Student: How does a nanobody grip a surface where rings and greasy side chains lie among charged groups and exposed backbone? Covering the former sheds water favorably, but burying the latter is costly unless they find partners. My target is a phosphomevalonate dehydratase large subunit-like domain-containing protein from Clostridium symbiosum.

Target sequence: MITDKDLQDTRERLCNEPGTIDFAMFGCPHITIRQVGIIAKVCEGRKFKVDTWLLTSSLTRELADRMGYLSIIQRAGGHIIADTCIDVPPCWKPYYGSVGVTDSPKCAYYNEIRGIKFLIRPLEEAVEAAISGKVVK

Starting nanobody: QVQLVESGGGLVQAGGSLRLSCAASGFLVSDALTAWYRQAPGKEREWVAAIGVIGGELKYADSVKGRFTISRDNAKNTVYLQMNSLKPEDTAVYYCYVLLDGEYWGQGTQVTVSA

Structure prediction before any mutation:
């Protein structure tokens, strides 16, 4: 299992590295309605430059729909996928070996063994990176 | 409702070519991650190729790079897999796959490559 030390070590390695990214993932663990709302606010009226995936529970996705966040994210080109995890092999295989952005050290740690290098930034900065296609300093 | 219908499979000699088609309905292929997977008898289903959502980045498993080409025709709402230089180990059922608001699979089309 992941320890607090494993998460901190992962964060320290990946928090300051800039670079171009191939996709964005916000999940592992599933994100909350508050996090969905923040993402919607940042991306509203804008377009993601890279594939952007939000992983939530079914309840959170339903709430996001009712609150208008889902349509905002969809118009920006993003997706909310319910009840999946990055550990589910079929759906995330296409991203193995690529570079992503996330706000989650757990997401980054779990996927290092799958050959995905996740650059880590606070949530709003990671969303900006998904819009621009790169993580800046 | 999402529907995916594969076609184009068949029997082909090693070194030959086939083109698989996946006709989609209920969503736009340009809005989804689209991919091909395959499953040989007695083996686990494995990823073959994908088209990313934004920008349409093309991705391939190492075993097929340089031989297979994934593409899509947005006007026909169809995803293709052009398979060249086929080998007996490419023999499998090929499945069209879509990631959108969940996972969606086609029923599969058989490809058999004879030595």
């Amino acid at each position: 299992m992941i320890t607090d030390k494993d998460l901190q070590d992962t964060r320290e390695r990946l928090c300051n590295e800039p670079g171009t990214i191939d996709f964005a993932m916000f999940g592992c663990p599933h994100i909350t309605i508050r996090q969905v709302g923040i993402i919607a606010k940042v991306c509203e009226g804008r377009k993601f430059k890279v594939d952007t995936w939000l992983l939530t529970s079914s309840l959170t996705r339903e709430l996001a729909d009712r609150m208008g966040y889902l349509s905002i994210i969809q118009r920006a080109g993003g997706h909310i996928i319910a009840d999946t995890c990055i550990d589910v092999p079929p759906c995330w295989k296409p991203y193995y070996g690529s570079v992503g952005v996330t706000d989650s050290p757990k997401c980054a740690y779990y996927n290092e063994i799958r050959g995905i290098k996740f650059l880590i930034r606070p949530l709003e900065e990671a969303v900006e990176a998904a819009i621009s296609g790169k993580v800046v300093k | 409702q999402v529907q995916l219908v594969e076609s184009g499979g068949g029997l082909v000699q090693a070194g030959g070519s086939l083109r698989l088609s996946c006709a989609a309905s209920g969503f736009l292929v340009s809005d989804a991650l689209t991919a091909w997977y395959r499953q040989a008898p007695g083996k686990e289903r494995e990823w073959v190729a994908a088209i990313g959502v934004i920008g349409g980045e093309l991705k391939y498993a190492d075993s097929v790079k340089g031989r297979f080409t994934i593409s899509r025709d947005n006007a026909k709402n169809t995803v293709y897999l052009q398979m060249n230089s086929l080998k007996p180990e490419d023999t499998a059922v090929y499945y069209c796959y879509v990631l959108l608001d969940g996972e969606y699979w086609g029923q599969g089309t058989q490809v058999t490559v004879s030595a």

Tutor: Every structure and binding effect here is predicted by computer, with none measured in a laboratory. Numbering runs sequentially along each chain, without an antibody scheme.

At the start, the binder's CDR2 lies against the target's loop from Phe48 to Asp51. CDR3 meets target Trp53, Ile81, Cys91 and Trp92, while framework residues cover target Pro90, Lys93 and Pro94. Each trial makes replacements in the binder and is compared with the current lead, initially this design.

Student: What happens with V53F/I54L, in CDR2?

Tutor: Predicted binding is reduced. Binder Val53 originally packs against target Asp51, Trp53 and His79, and Ile54 against Phe48, Lys49, Val50 and Gly77; both hydrogen-bond to Asp51 through their backbones. The variant has no reliable docking position. Added bulk or altered branching may disturb the loop, but neither replacement can be singled out.

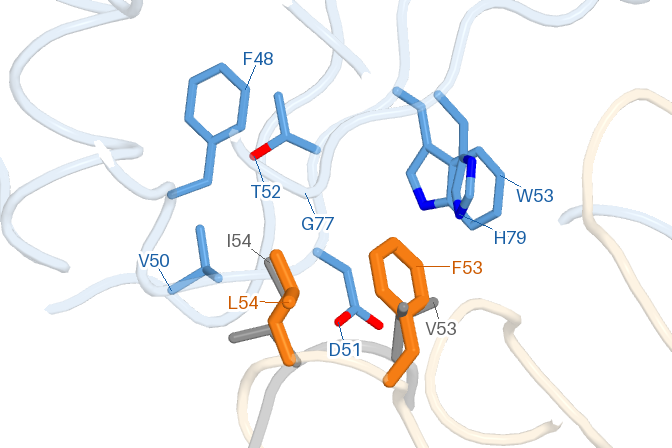
V53F/I54L near target Val50, Asp51, Trp53 and His79, with old side chains gray, new ones orange and target residues blue. Only one of the repeated predictions is pictured each time, with dashes for its possible hydrogen bonds; the description keeps to bonds found in a majority of the models.

Student: And L99V/D101N, in CDR3?

Tutor: Predicted binding is greatly reduced. Binder Leu99 sits among target Trp53, Ile81, Cys91 and Trp92, whereas Asp101 only grazes Arg61, Ile80 and Ile81. The new complex is too uncertain to interpret. Valine may fall short of that hydrophobic patch, though removing a negative charge near Arg61 could also matter.

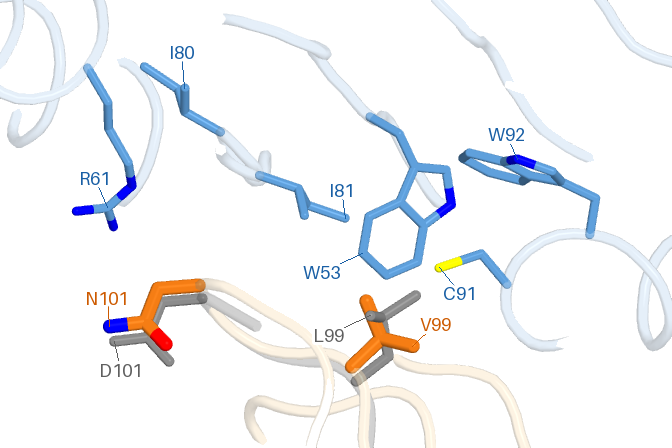
L99V/D101N with target Trp53, Arg61, Ile81 and Trp92.

Student: What does V53P do alone?

Tutor: It reduces predicted binding, and no dependable arrangement emerges. Proline lacks an amide hydrogen and restricts the backbone, so it plausibly upsets the hydrogen bond that binder Val53 makes to target Asp51.

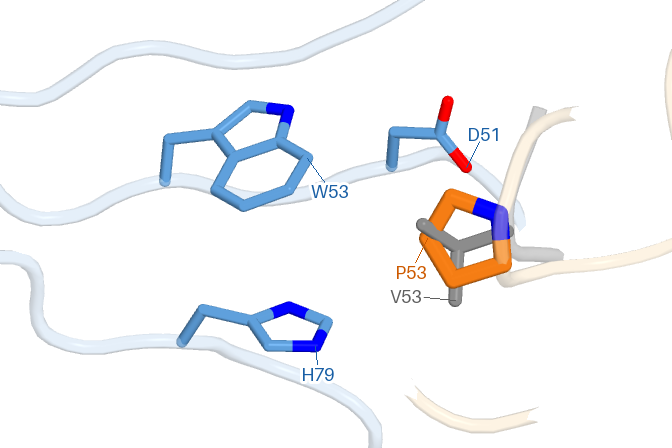
V53P beside target Asp51, Trp53 and His79.

Student: L99I keeps the size and hydrophobicity. How does it fare?

Tutor: Predicted binding is sharply reduced, with no trustworthy placement. Isoleucine, like valine, branches next to the backbone. I infer that the patch around target Trp53 and Trp92 suits leucine's more distant branch, so shape counts as well as greasiness.

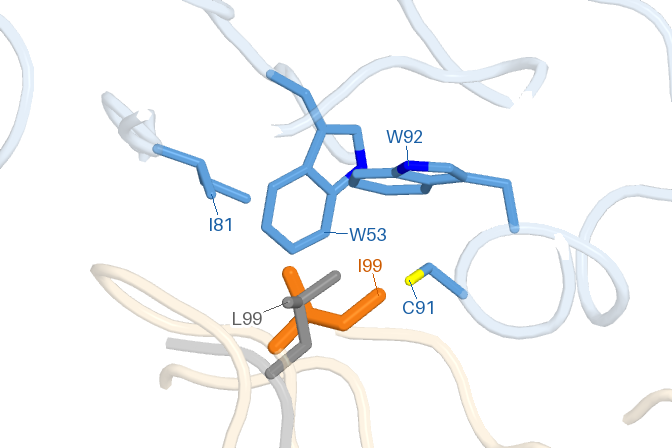
L99I among target Trp53, Ile81, Cys91 and Trp92.

Student: What about I54Y?

Tutor: Here predicted binding is greatly reduced. The binder cannot be placed with confidence, so I can only suggest that tyrosine's ring fits poorly where Ile54 nestles between target Phe48, Val50 and Gly77.

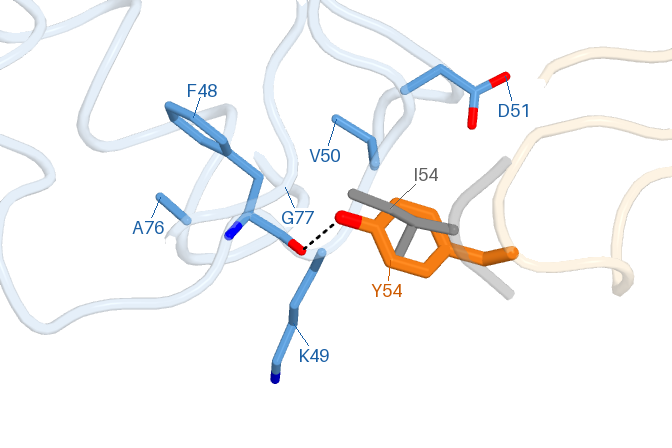
I54Y against target Phe48, Lys49, Val50 and Gly77.

Student: How about D31N, in CDR1?

Tutor: Predicted binding is improved, and this becomes the current lead. Both aspartate and asparagine hydrogen-bond to target His79 through the binder's backbone, so the contacts do not explain the gain. Losing a negative charge may help.

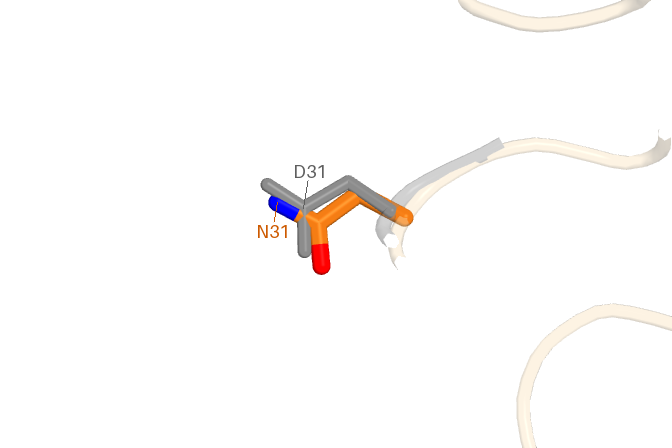
D31N, with no target residue near enough to be drawn.

Student: What comes of I54T/L100S?

Tutor: Predicted binding is essentially unchanged, so neither replacement is kept. Binder Thr54 retains the packing on target Val50 and the backbone bond to Asp51, but gives up Phe48, Lys49 and Gly77. In CDR3, Ser100 merely brushes target Trp53, His79 and Ile81, as leucine does. Binder Glu57 also comes near the like-charged target Asp51. Smaller polar residues seem tolerated, although opposing effects could cancel.

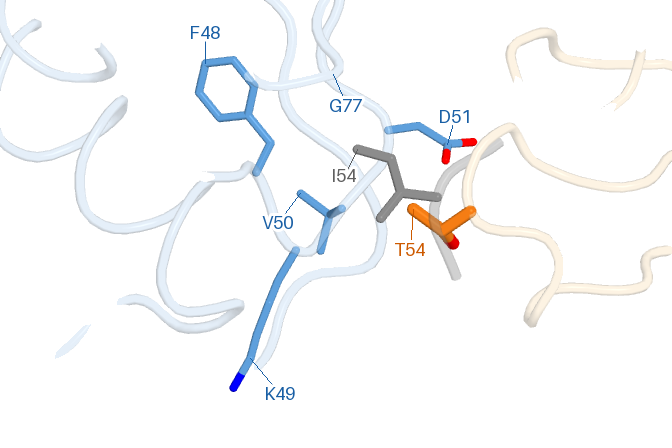
I54T beside target Phe48, Val50, Asp51 and Gly77.

Student: And V53P with Asn31 in place?

Tutor: Predicted binding is reduced by a large margin. This time the contacts are interpretable: binder Pro53 still packs against target Asp51, Trp53 and His79, but the backbone hydrogen bond to Asp51 is gone. That supports the idea that packing alone is insufficient here.

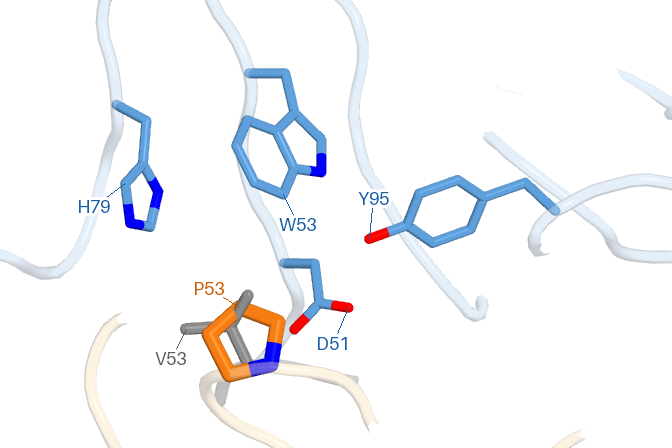
V53P with target Asp51, Trp53, His79 and Tyr95.

Student: What does G55R bring to CDR2?

Tutor: It improves predicted binding and joins Asn31 in the current lead. Binder Gly55 scarcely reaches target Asp51, while arginine extends to hydrogen-bond with the backbone of target Ile21. Binder Ile54 loses its packing on target Phe48. A long, positive hydrogen-bond donor may suit this edge, with the acidic target Asp22 and Asp51 nearby.

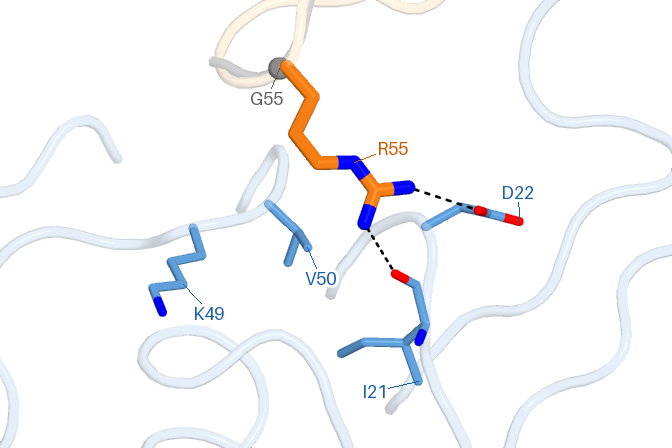
G55R near target Ile21, Asp22, Lys49 and Val50.

Student: Now that Arg55 is present, how does V53P behave?

Tutor: Predicted binding is again greatly reduced. Proline preserves the packing and forfeits the backbone bond to target Asp51. A new hydrogen bond from binder Lys59 to target Ser98 apparently cannot compensate.

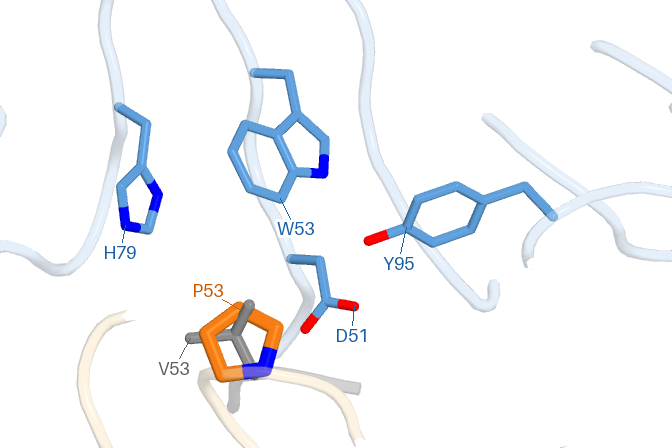
V53P next to target Asp51, Trp53, His79 and Tyr95.

Student: What about Y97I, at the base of CDR3?

Tutor: That leaves predicted binding much reduced. Binder Tyr97 rests on target Cys91, whereas isoleucine makes no lasting contact. Binder Val53 also loses target Trp53, and Glu57 moves away from the like-charged target Asp22. The ring probably supplies reach and may help seat the whole binder.

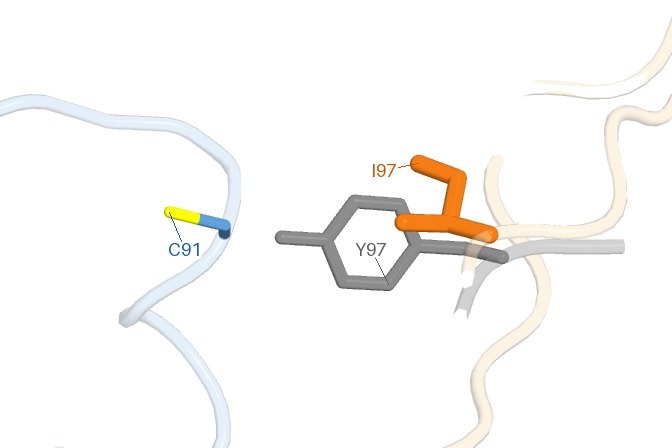
Y97I beside target Cys91.

Student: And L100Q/D101T?

Tutor: Predicted binding is about unchanged, and the current lead stays. Binder Gln100 remains at the fringe, while Thr101 packs on target Arg61, which aspartate only skims. Binder Ile54 regains target Phe48 but loses Gly77. These CDR3 positions appear fairly permissive.

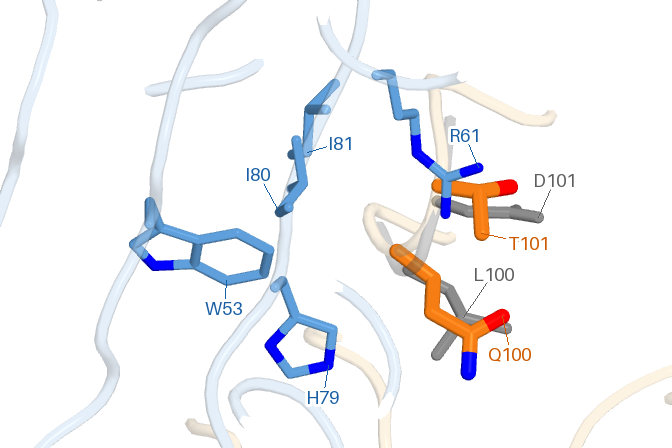
L100Q/D101T with target Trp53, Arg61, His79 and Ile81.

Student: What happens with R55F/L100Q?

Tutor: Predicted binding is strongly reduced, and the model finds no convincing complex. Phenylalanine's side chain cannot reproduce arginine's hydrogen bond to the backbone of target Ile21. Since binder Gln100 is tolerated in the previous trial, suspicion falls on Phe55, although it is not tested alone.

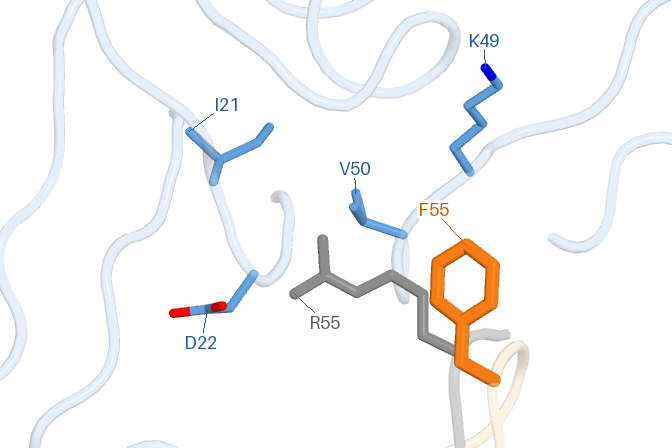
R55F near target Ile21, Asp22, Lys49 and Val50.

Student: How does G52M/I54T turn out?

Tutor: Predicted binding is improved, and both enter the current lead. Where binder Gly52 hardly touches target Asp51, methionine packs onto target Pro94 and Tyr95. Binder Thr54 packs on target Lys49, Val50 and Asp51, leaving Gly77. It keeps its backbone bond to Asp51 and adds hydrogen bonds to the backbones of Val50 and Asp51 and to the Asp51 side chain.

Elsewhere, binder Lys59 bonds to target Ser98, Arg55 releases target Ile21, and Glu57 leaves target Asp22. A flexible hydrophobic chain on the rings and a hydroxyl at the polar loop both make chemical sense, but the credit belongs to the pair.

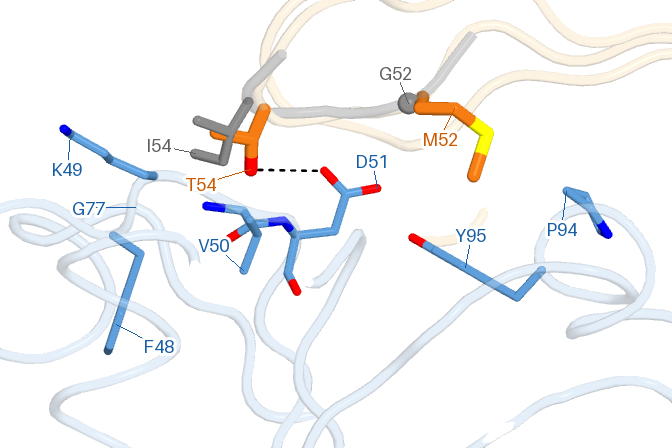
G52M/I54T with target Val50, Asp51, Pro94 and Tyr95.

Student: Tyrosine has a hydroxyl too. What does T54Y do?

Tutor: Predicted binding is reduced. Binder Tyr54 keeps the packing on target Lys49 and Val50 and its backbone bond to Asp51, but loses threonine's additional hydrogen bonds and packing on Asp51. Its hydroxyl probably sits too far out. Tyrosine also fares worse than isoleucine here, suggesting a preference for compact side chains.

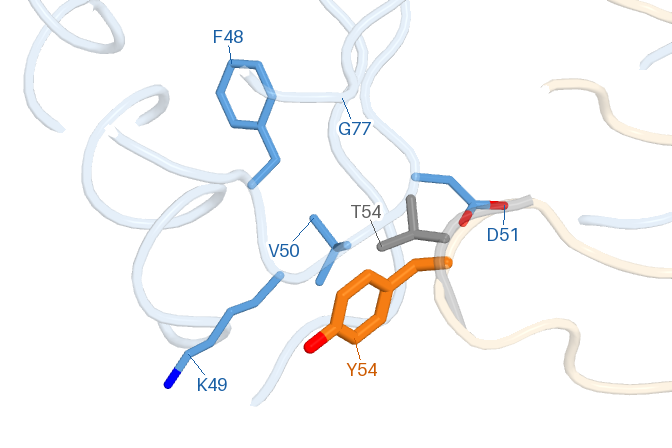
T54Y against target Lys49, Val50 and Asp51.

Student: What about E103H, in CDR3?

Tutor: This improves predicted binding, so the current lead takes His103. Glutamate packs only on target Cys91; histidine also packs on Thr84 and Trp92 and hydrogen-bonds to Thr84. In the binder's framework, Tyr37 gains a bond to the backbone of target Cys91, while Trp105 loses target Pro90. A polar ring likely suits this partly hydrophobic corner better than a carboxylate.

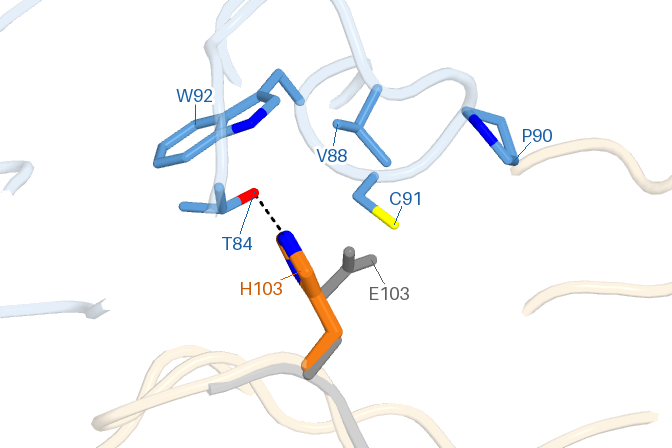
E103H among target Thr84, Pro90, Cys91 and Trp92.

Student: And A50Y, in CDR2?

Tutor: Predicted binding is heavily reduced. Binder Tyr50 packs on target Pro94, as alanine does, and adds a hydrogen bond to its backbone. However, binder Lys59 loses its own bond to that backbone, and Met52 shifts from target Pro94 and Tyr95 to Asp51. The larger residue seems to crowd out its neighbors.

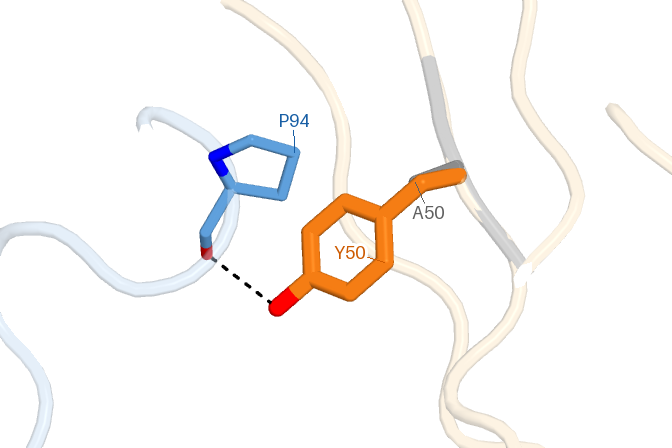
A50Y beside target Pro94.

Student: What is the result of N31D/M52L?

Tutor: Predicted binding is reduced. Binder Asp31 keeps the backbone bond to target His79, while Leu52 retains target Tyr95 but loses Pro94. Binder Lys59 also loses its bond to Pro94, though Val53 regains target Trp53. Because aspartate already trails asparagine at position 31, leucine's share of the loss is uncertain.

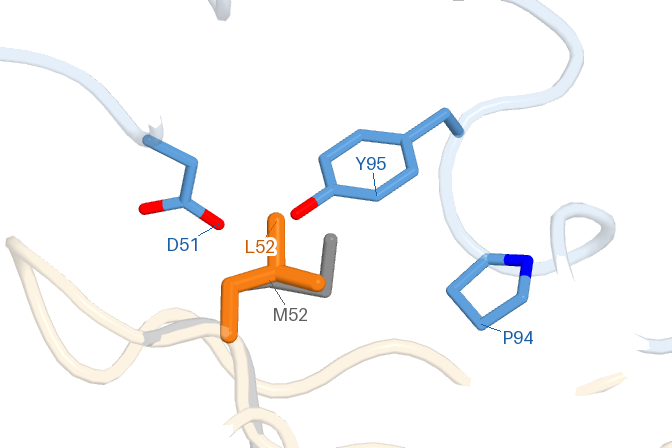
M52L near target Asp51, Pro94 and Tyr95.

Student: Which design is best overall?

Tutor: The one carrying D31N/G52M/I54T/G55R/E103H, whose predicted binding is greatly improved over the start, with a confidently modelled interface.

Final nanobody: QVQLVESGGGLVQAGGSLRLSCAASGFLVSNALTAWYRQAPGKEREWVAAIMVTRGELKYADSVKGRFTISRDNAKNTVYLQMNSLKPEDTAVYYCYVLLDGHYWGQGTQVTVSA

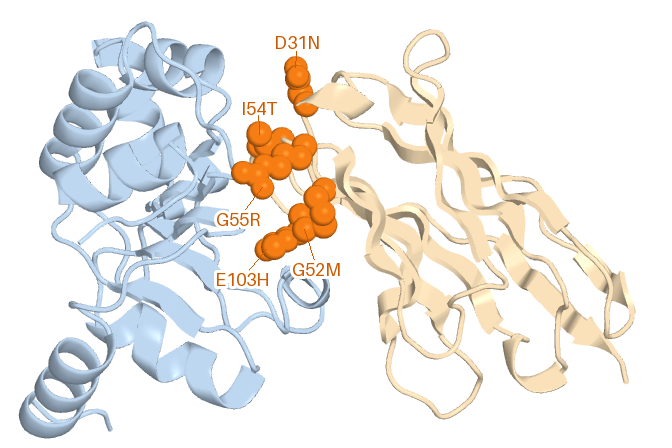
The whole final complex, with the target pale blue, the binder pale orange and side chains that differ from the start as orange spheres.

Student: So what does this target want from a binder?

Tutor: At the target's Lys49 to Asp51 loop, the predictions favor hydrogen bonding from compact residues: binder Val53 with its backbone amide available, and Thr54 alongside Met52. A long donor suits position 55, where arginine finally bonds to the backbone of target Lys49.

Around target Pro94 and Tyr95, they favor a small Ala50, leaving room for Met52 and Lys59, with binder Leu33 and Trp47 adding cover and Tyr37 bonding to the target backbone nearby. In CDR3, they favor Leu99 on the hydrophobic patch, aromatic Tyr97 on target Cys91, and His103 against target Thr84 and Trp92. Neutral asparagine is preferred to aspartate at binder position 31. Positions 100 and 101 look more forgiving, though Asp101 forms a salt bridge with target Arg61 in the final model.

The predictions argue against proline at binder position 53, tyrosine at 50 or 54, isoleucine at 97 or 99 and, less certainly, phenylalanine at 55.